# Nanobody substitutions against a bacterial DUF2188 domain-containing protein

Target, a bacterial DUF2188 domain-containing protein or one domain of it: MRKRYFVEWNSNNQKWQLKQEKGSKAIKNFDTKAKAIIYSRNVAKNNAPSQLVIKKKNGKIEKEWTYGNDPYPPKG

Starting binder, a 121-residue nanobody: QVQLVESGGGLVQAGGSLRLSCTASGYTDSIVIMAWYRQAPGKERELVAAINWSGITEYADSVKGRFTISRDNTKNTVSLQMDSLKPEDTAVYYCNADIYLRYSPDQDRFWGQGTQVTVSS

This is the structural model for those sequences.
Amino acid sequence: MRKRYFVEWNSNNQKWQLKQEKGSKAIKNFDTKAKAIIYSRNVAKNNAPSQLVIKKKNGKIEKEWTYGNDPYPPKG
Amino acid sequence: QVQLVESGGGLVQAGGSLRLSCTASGYTDSIVIMAWYRQAPGKERELVAAINWSGITEYADSVKGRFTISRDNTKNTVSLQMDSLKPEDTAVYYCNADIYLRYSPDQDRFWGQGTQVTVSS
């Protein structure tokens, strides 16, 4: 089963957060989206097969990466 | 618990280069992200570049292609190579280190005292 991770804005604490899809609590909080992205890419890569989804503050998907079991992973 | 010491700031003409350095000491084993921020007079402090423990980096759009963040794992040092400097890069530059507690989603953030970079036209 592919693990799914999300980087999302949490308006309650005004921080970016890394969550796993089935998790109810943030794995980590971050003051910037940039920090959330670089931390979370490493977490997702180390927990392959996985997917990392970055959301905008409005909740729409901004970008995503897929790690492991994909011969043509998305760039970037 | 973590002390950060910056160096390398100064005065430079537009188009020039500077290299900032920051060395972490104290409780450094749990540092997961190091970063450079800057603050110009009258403006909010903004992220410039960040690097994680495995070397993944991100940059502010305004510095992409001109600035390079790097680190030396053996000395707990992060550097910012700043090329093609512009007057709008003038600011106090701050080193930052983030430590994550094992059982908390929150982070402890540590800051250096800052180093002035002035780019004249």

The site combines a target strand around Lys28 to Phe30, a loop carrying Asp31 and Thr32, and a helix presenting Lys35, Ile38, Tyr39 and Asn42. The binder's CDR1 and CDR2 loops meet the helix, CDR3 follows the strand, and framework residues reach the target loop. Numbering is sequential along each chain, without an antibody scheme.

All structures and binding effects here are computed, not measured. Each mutant is built on the best design so far, called the template.

## D98Y and Y100W

Binder Asp98 forms a salt bridge with target Lys35, close to Asp31. Binder Tyr100 rests against target Lys28, Phe30 and Tyr39 and hydrogen-bonds to the Asn29 backbone. Relative to the template, D98Y with Y100W makes the predicted interaction far weaker.

The mutant has no reliable placement and is dropped. Losing the charge pair may be costly, as may fitting a larger ring between strand and helix.

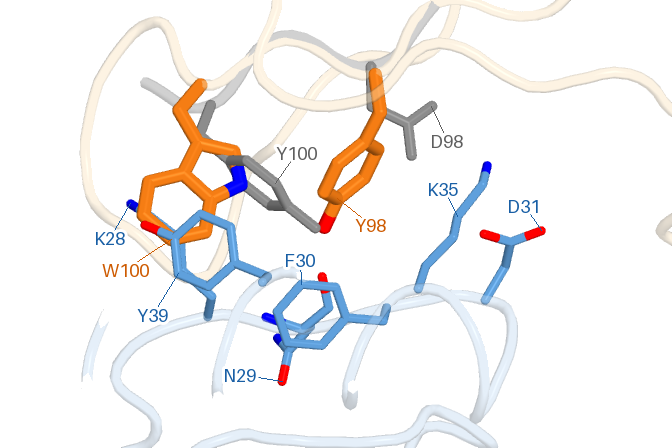
D98Y and Y100W on the template's pose, with old side chains gray, new ones orange, and target residues including Lys28, Lys35 and Tyr39 blue. Throughout, dashed lines are the polar contacts of just the one model drawn; the discussion ignores those that don't recur across predictions.

## I33Y and Y100M

Binder Ile33 sits against target Lys35, Ile38 and Tyr39, while binder Tyr100 spans strand and helix. Judged against the template, I33Y with Y100M confers greatly diminished predicted binding.

No convincing complex emerges, and the template stays. Tyrosine may crowd the helix, and methionine has neither the ring nor the hydroxyl of the residue it replaces.

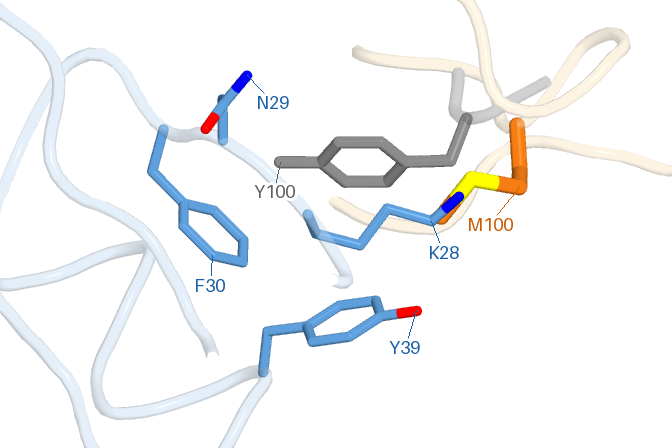
Y100M on the template's pose, beside target Lys28, Phe30 and Tyr39.

## N52S and Q107Y

Binder Asn52 contacts target Ile38 and hydrogen-bonds to its backbone. Binder Gln107 only grazes target Asn29, Phe30 and Asp31. After N52S and Q107Y, the binder is predicted to hold on more tightly, and the mutant becomes the template.

Ser52 stays against target Ile38 and hydrogen-bonds to target Asn42. Tyr107 covers target Asn29 and Phe30 and hydrogen-bonds to target Lys15. Elsewhere, binder Ile31, Glu58 and Arg102 gain contacts with target Tyr39, Ile37 and Lys28, respectively, though binder Asp98 loses packing against target Lys35. Either substitution could account for the gain.

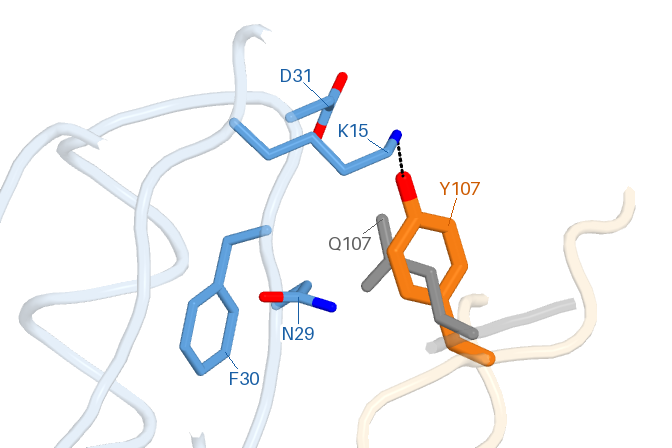
Q107Y beside target Lys15, Asn29, Phe30 and Asp31.

## S104T and Y107E

Binder Ser104 bonds through its backbone to target Lys28, and binder Tyr107 meets target Lys15, Asn29 and Phe30. Introduced into the template, S104T with Y107E is a large setback for predicted binding and is discarded.

Thr104 scarcely reaches target Lys28. Glu107 forms a salt bridge with target Lys15 but lies near target Asp31, and binder Ser52 loses its hydrogen bond. Repulsion between the acids, or a loop disturbed by threonine, may outweigh the new charge pair.

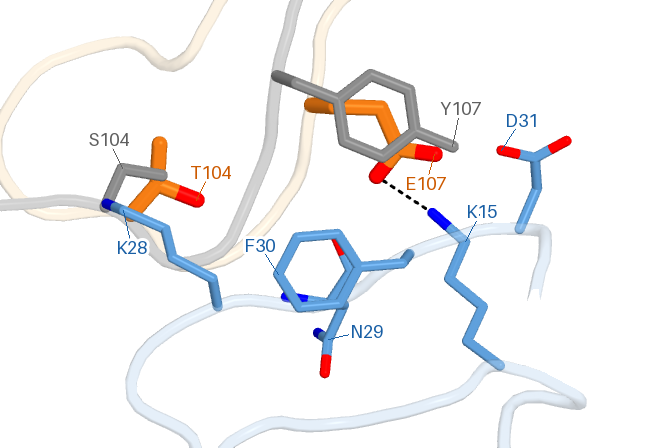
S104T and Y107E beside target Lys15, Lys28 and Asp31.

## W53S and R109K

Binder Trp53 lies against target Tyr39 and Asn42. Binder Arg109 packs and forms a salt bridge with target Asp31, near the like-charged target Lys35. The computed verdict on W53S with R109K is destabilizing for binding, so neither is kept.

Lys109 preserves the salt bridge without the packing, while Ser53 makes no lasting contact. Removing the broad tryptophan ring from the helix is a plausible cause.

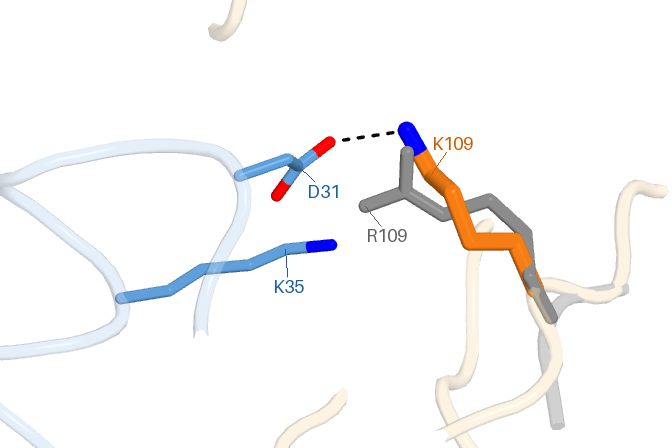
R109K beside target Asp31 and Lys35.

## P105F and Y107R

Binder Pro105 touches target Lys28 and pairs backbone to backbone with target Asn29. Binder Tyr107 links the strand to target Lys15. Relative to the template, P105F with Y107R makes the modelled interaction much weaker.

The mutant cannot be placed with confidence and is set aside. Proline may hold CDR3 in shape for strand pairing, and arginine could be repelled by target Lys15.

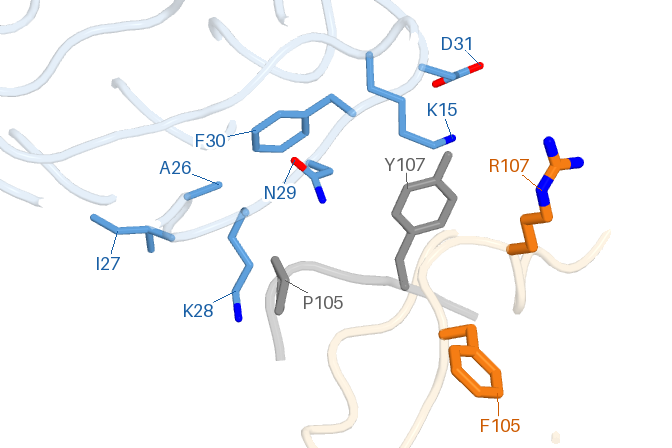
P105F and Y107R on the template's pose, beside target Lys15, Lys28 and Asn29.

## E58K and Y100V

Binder Glu58 lies along target Ala34, Ile37 and Ile38, and binder Tyr100 contacts target Lys28 to Phe30 and Tyr39. Judged against the template, E58K with Y100V confers sharply reduced predicted binding.

Its binding geometry is uncertain, and the template stands. Valine probably cannot span the space tyrosine fills, and reversing a negative charge may be unfavorable against this lysine-rich target.

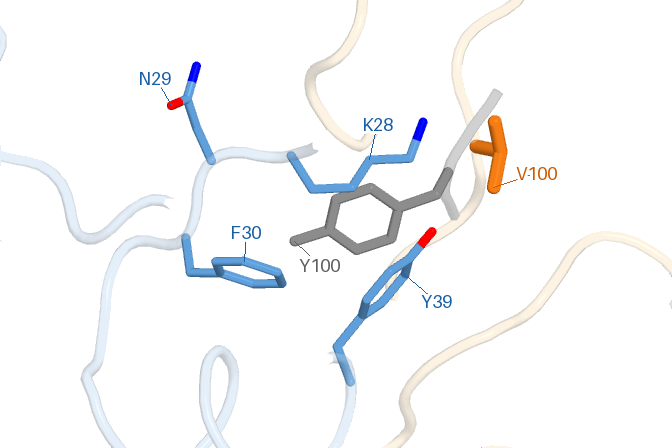
Y100V on the template's pose, beside target Lys28, Phe30 and Tyr39.

## S52D and S104V

Binder Ser52 touches target Ile38 and bonds to target Asn42, while the backbone of binder Ser104 bonds to target Lys28. After S52D and S104V, the binder is expected to hold on far more loosely than the template, which is retained.

Asp52 keeps the packing but loses the hydrogen bond. Val104 keeps its backbone bond, though binder Arg102 loses its own to target Lys28. A carboxylate beside hydrophobic target Ile38 may be costly. Valine, like threonine, also branches next to the backbone and could strain CDR3.

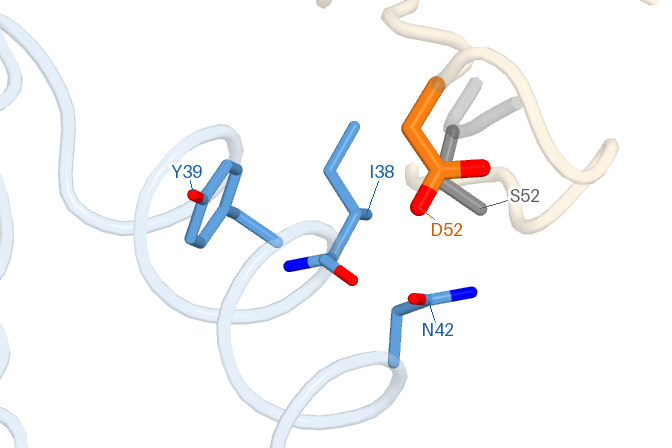
S52D beside target Ile38, Tyr39 and Asn42.

## T57W and Y107N

Binder Thr57 only brushes target Ile38, whereas binder Tyr107 engages target Lys15, Asn29 and Phe30. Introduced together, T57W and Y107N are a setback for predicted binding and are not carried forward.

Trp57 remains peripheral, Asn107 has no stable contact, and binder Trp53 loses its packing against target Tyr39 and Asn42. The cost may come from reduced contact in either loop.

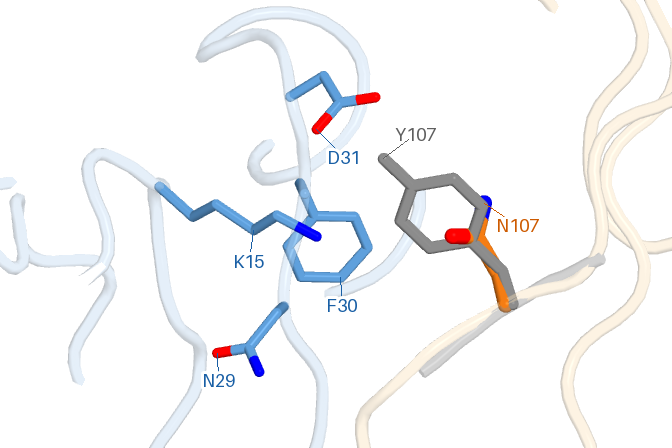
Y107N beside target Lys15, Asn29 and Phe30.

## L101F and S104F

Binder Leu101 and Ser104 both hydrogen-bond to target Lys28 through their backbones. For L101F with S104F, the computed verdict is roughly neutral for binding, leaving the template unchanged.

Both bonds persist, as suits contacts that need no particular side chain. Since phenylalanine is accommodated at binder position 104, bulk alone is unlikely to explain the threonine and valine mutants.

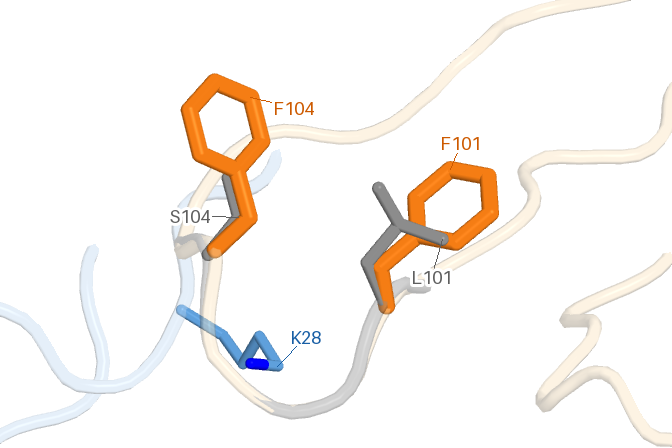
L101F and S104F beside target Lys28.

## I56L and R109Q

Binder Ile56 contacts target Ile38, Arg41, Asn42 and Lys45. Binder Arg109 pairs with target Asp31 but sits near target Lys35. Relative to the template, I56L with R109Q makes the predicted interaction stronger, and both are adopted.

Leu56 retains the helix contacts except target Lys45, and Gln109 hydrogen-bonds to target Asp31. Binder Val32 replaces Ile31 against target Tyr39, and binder Tyr37 and Leu47 gain packing. Glutamine may relieve repulsion from target Lys35, or leucine may seat the helix better.

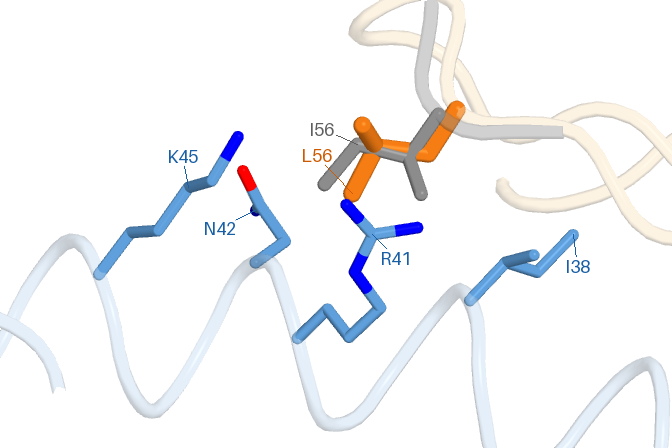
I56L beside target Ile38, Arg41, Asn42 and Lys45.

## S54G and Y107P

Binder Ser54 skims target Asn42, and binder Tyr107 now rests against target Lys15, Asn29 and Phe30. After S54G and Y107P, the binder is predicted to grip more tightly than the template, and the mutant takes its place.

Gly54 remains marginal, Pro107 just reaches target Asn29, and binder Leu47 and Pro105 lose some packing. The contacts do not explain the gain. Proline might stiffen CDR3, or glycine ease a CDR2 turn; either way, the tyrosine appears dispensable.

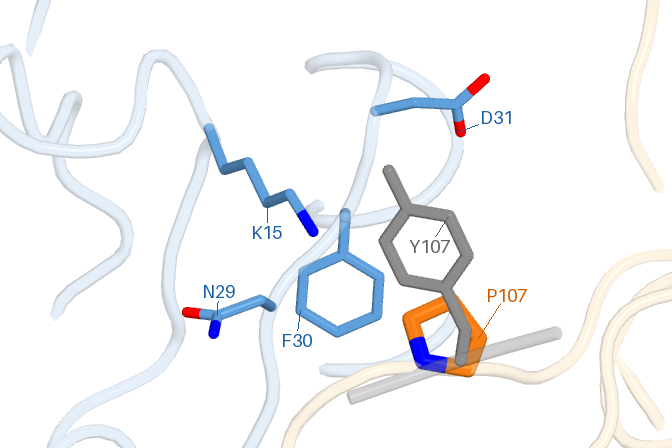
Y107P beside target Lys15, Asn29 and Phe30.

## A50W and P105S

Binder Ala50 lightly touches target Lys35 and Ile38, and binder Pro105 keeps its backbone pairing with target Asn29. Introduced into this template, A50W with P105S is a major setback for modelled binding and is rejected.

There is no dependable structure to inspect. Tryptophan may overfill the space beside the helix, while serine, like phenylalanine earlier, removes proline's restraint on the loop.

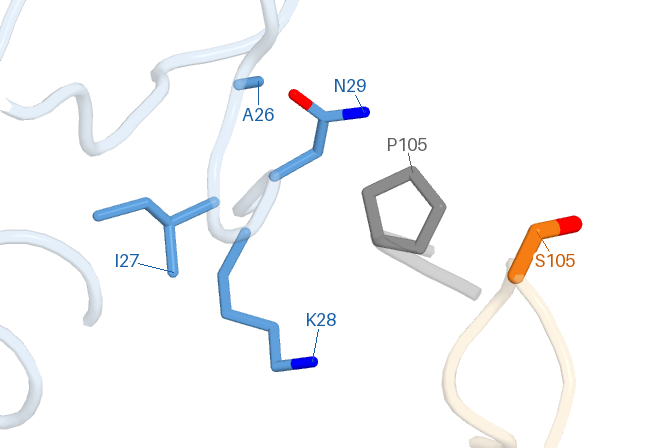
P105S on the template's pose, beside target Ala26 to Asn29.

## S52R and L56I

Binder Ser52 and Leu56 both contact target Ile38 and Asn42, with the leucine also reaching target Arg41. The predicted verdict on S52R with L56I is strongly destabilizing for binding, and the template stays.

The mutant's position on the target is unresolved. Earlier templates accommodate Ile56, so suspicion falls on arginine, which is probably too large or too positive for this spot.

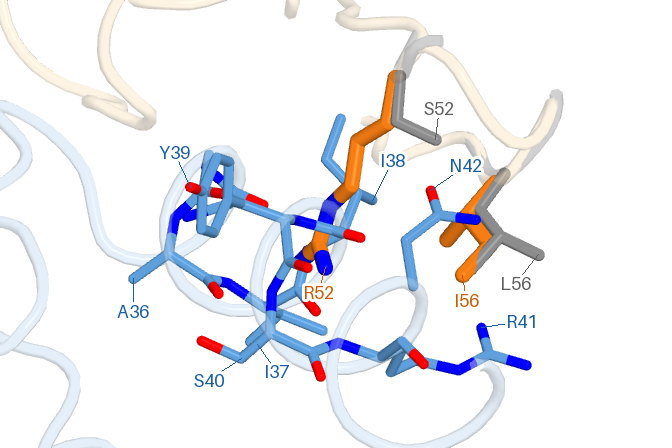
S52R and L56I on the template's pose, beside target Ile38, Arg41 and Asn42.

## I33M and E58R

Binder Ile33 meets target Lys35, Ile38 and Tyr39, and binder Glu58 meets target Ala34, Ile37 and Ile38. Relative to the template, I33M with E58R makes the computed interaction far weaker.

No trustworthy arrangement appears, and neither is kept. Flexible methionine may fit the helix less snugly, while arginine repeats the charge reversal of E58K.

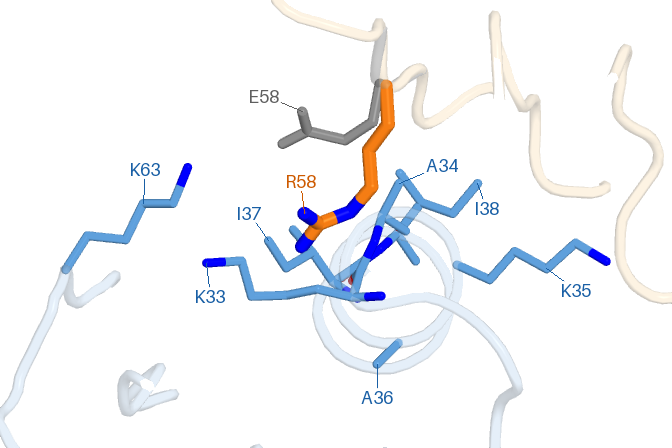
E58R on the template's pose, beside target Ala34, Ile37 and Ile38.

## I33P and D98V

Binder Ile33 and Asp98 converge on target Lys35, the first through packing and the second also through a salt bridge. Judged against the template, I33P with D98V confers much poorer predicted binding and is dropped.

New contacts cannot be assigned reliably. Proline may distort the binder's backbone, and valine, like tyrosine before it, cannot balance the lysine's charge.

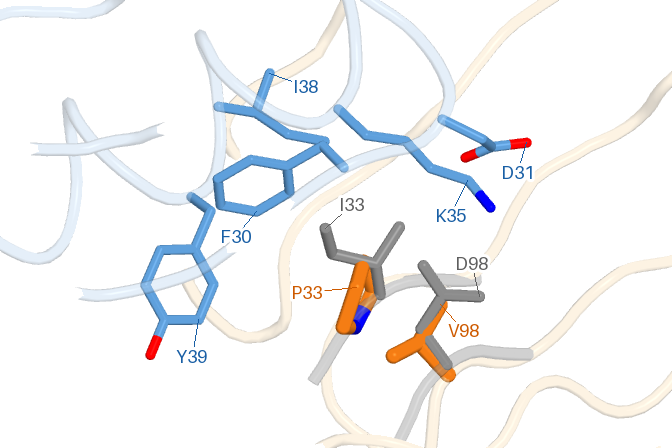
I33P and D98V on the template's pose, beside target Asp31, Lys35 and Tyr39.

## The design with N52S, S54G, I56L, Q107P and R109Q

The best design overall carries these five substitutions and is predicted to bind far better than the start, with a confidently modelled interface.

Final sequence: QVQLVESGGGLVQAGGSLRLSCTASGYTDSIVIMAWYRQAPGKERELVAAISWGGLTEYADSVKGRFTISRDNTKNTVSLQMDSLKPEDTAVYYCNADIYLRYSPDPDQFWGQGTQVTVSS

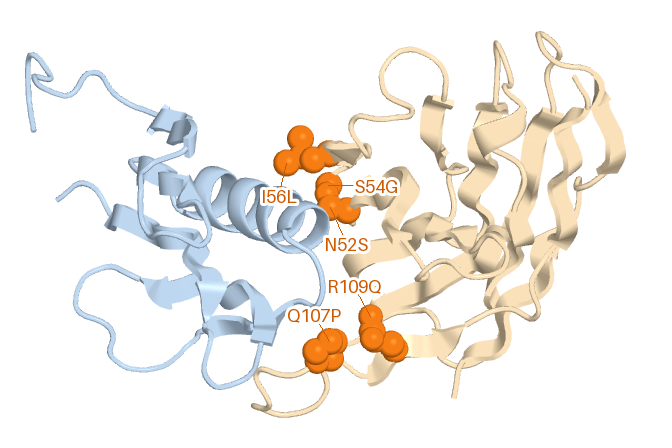
The whole final complex, with the target pale blue, the binder pale orange and side chains that differ from the start as orange spheres.

## What this target wants from a binder

Every mutant pairs two substitutions, so preferences at single positions are inferences. Along the target helix around Ile38 and Tyr39, the predictions favor hydrophobic cover from binder Val32, Ile33, Trp53 and Leu56, with Glu58 alongside and a small, neutral Ser52 bonding to target Asn42. Target Lys35 is met by an acid, binder Asp98, and by hydrogen bonds from binder Tyr37 and Asn96.

At the target strand, they favor the ring and hydroxyl of binder Tyr100, backbone bonds from Ser104 and Pro105, and a polar Asp106 facing target Asn29. Tyrosine or proline at binder position 107, glycine at 54 and neutral glutamine at 109 all accompany predicted gains.

The predictions disfavor mutants that replace binder Ile33, Trp53, Asp98, Tyr100 or Pro105. They also argue against bulk at binder position 50, charge at 52 or 107, positive charge at 58, and threonine or valine at 104.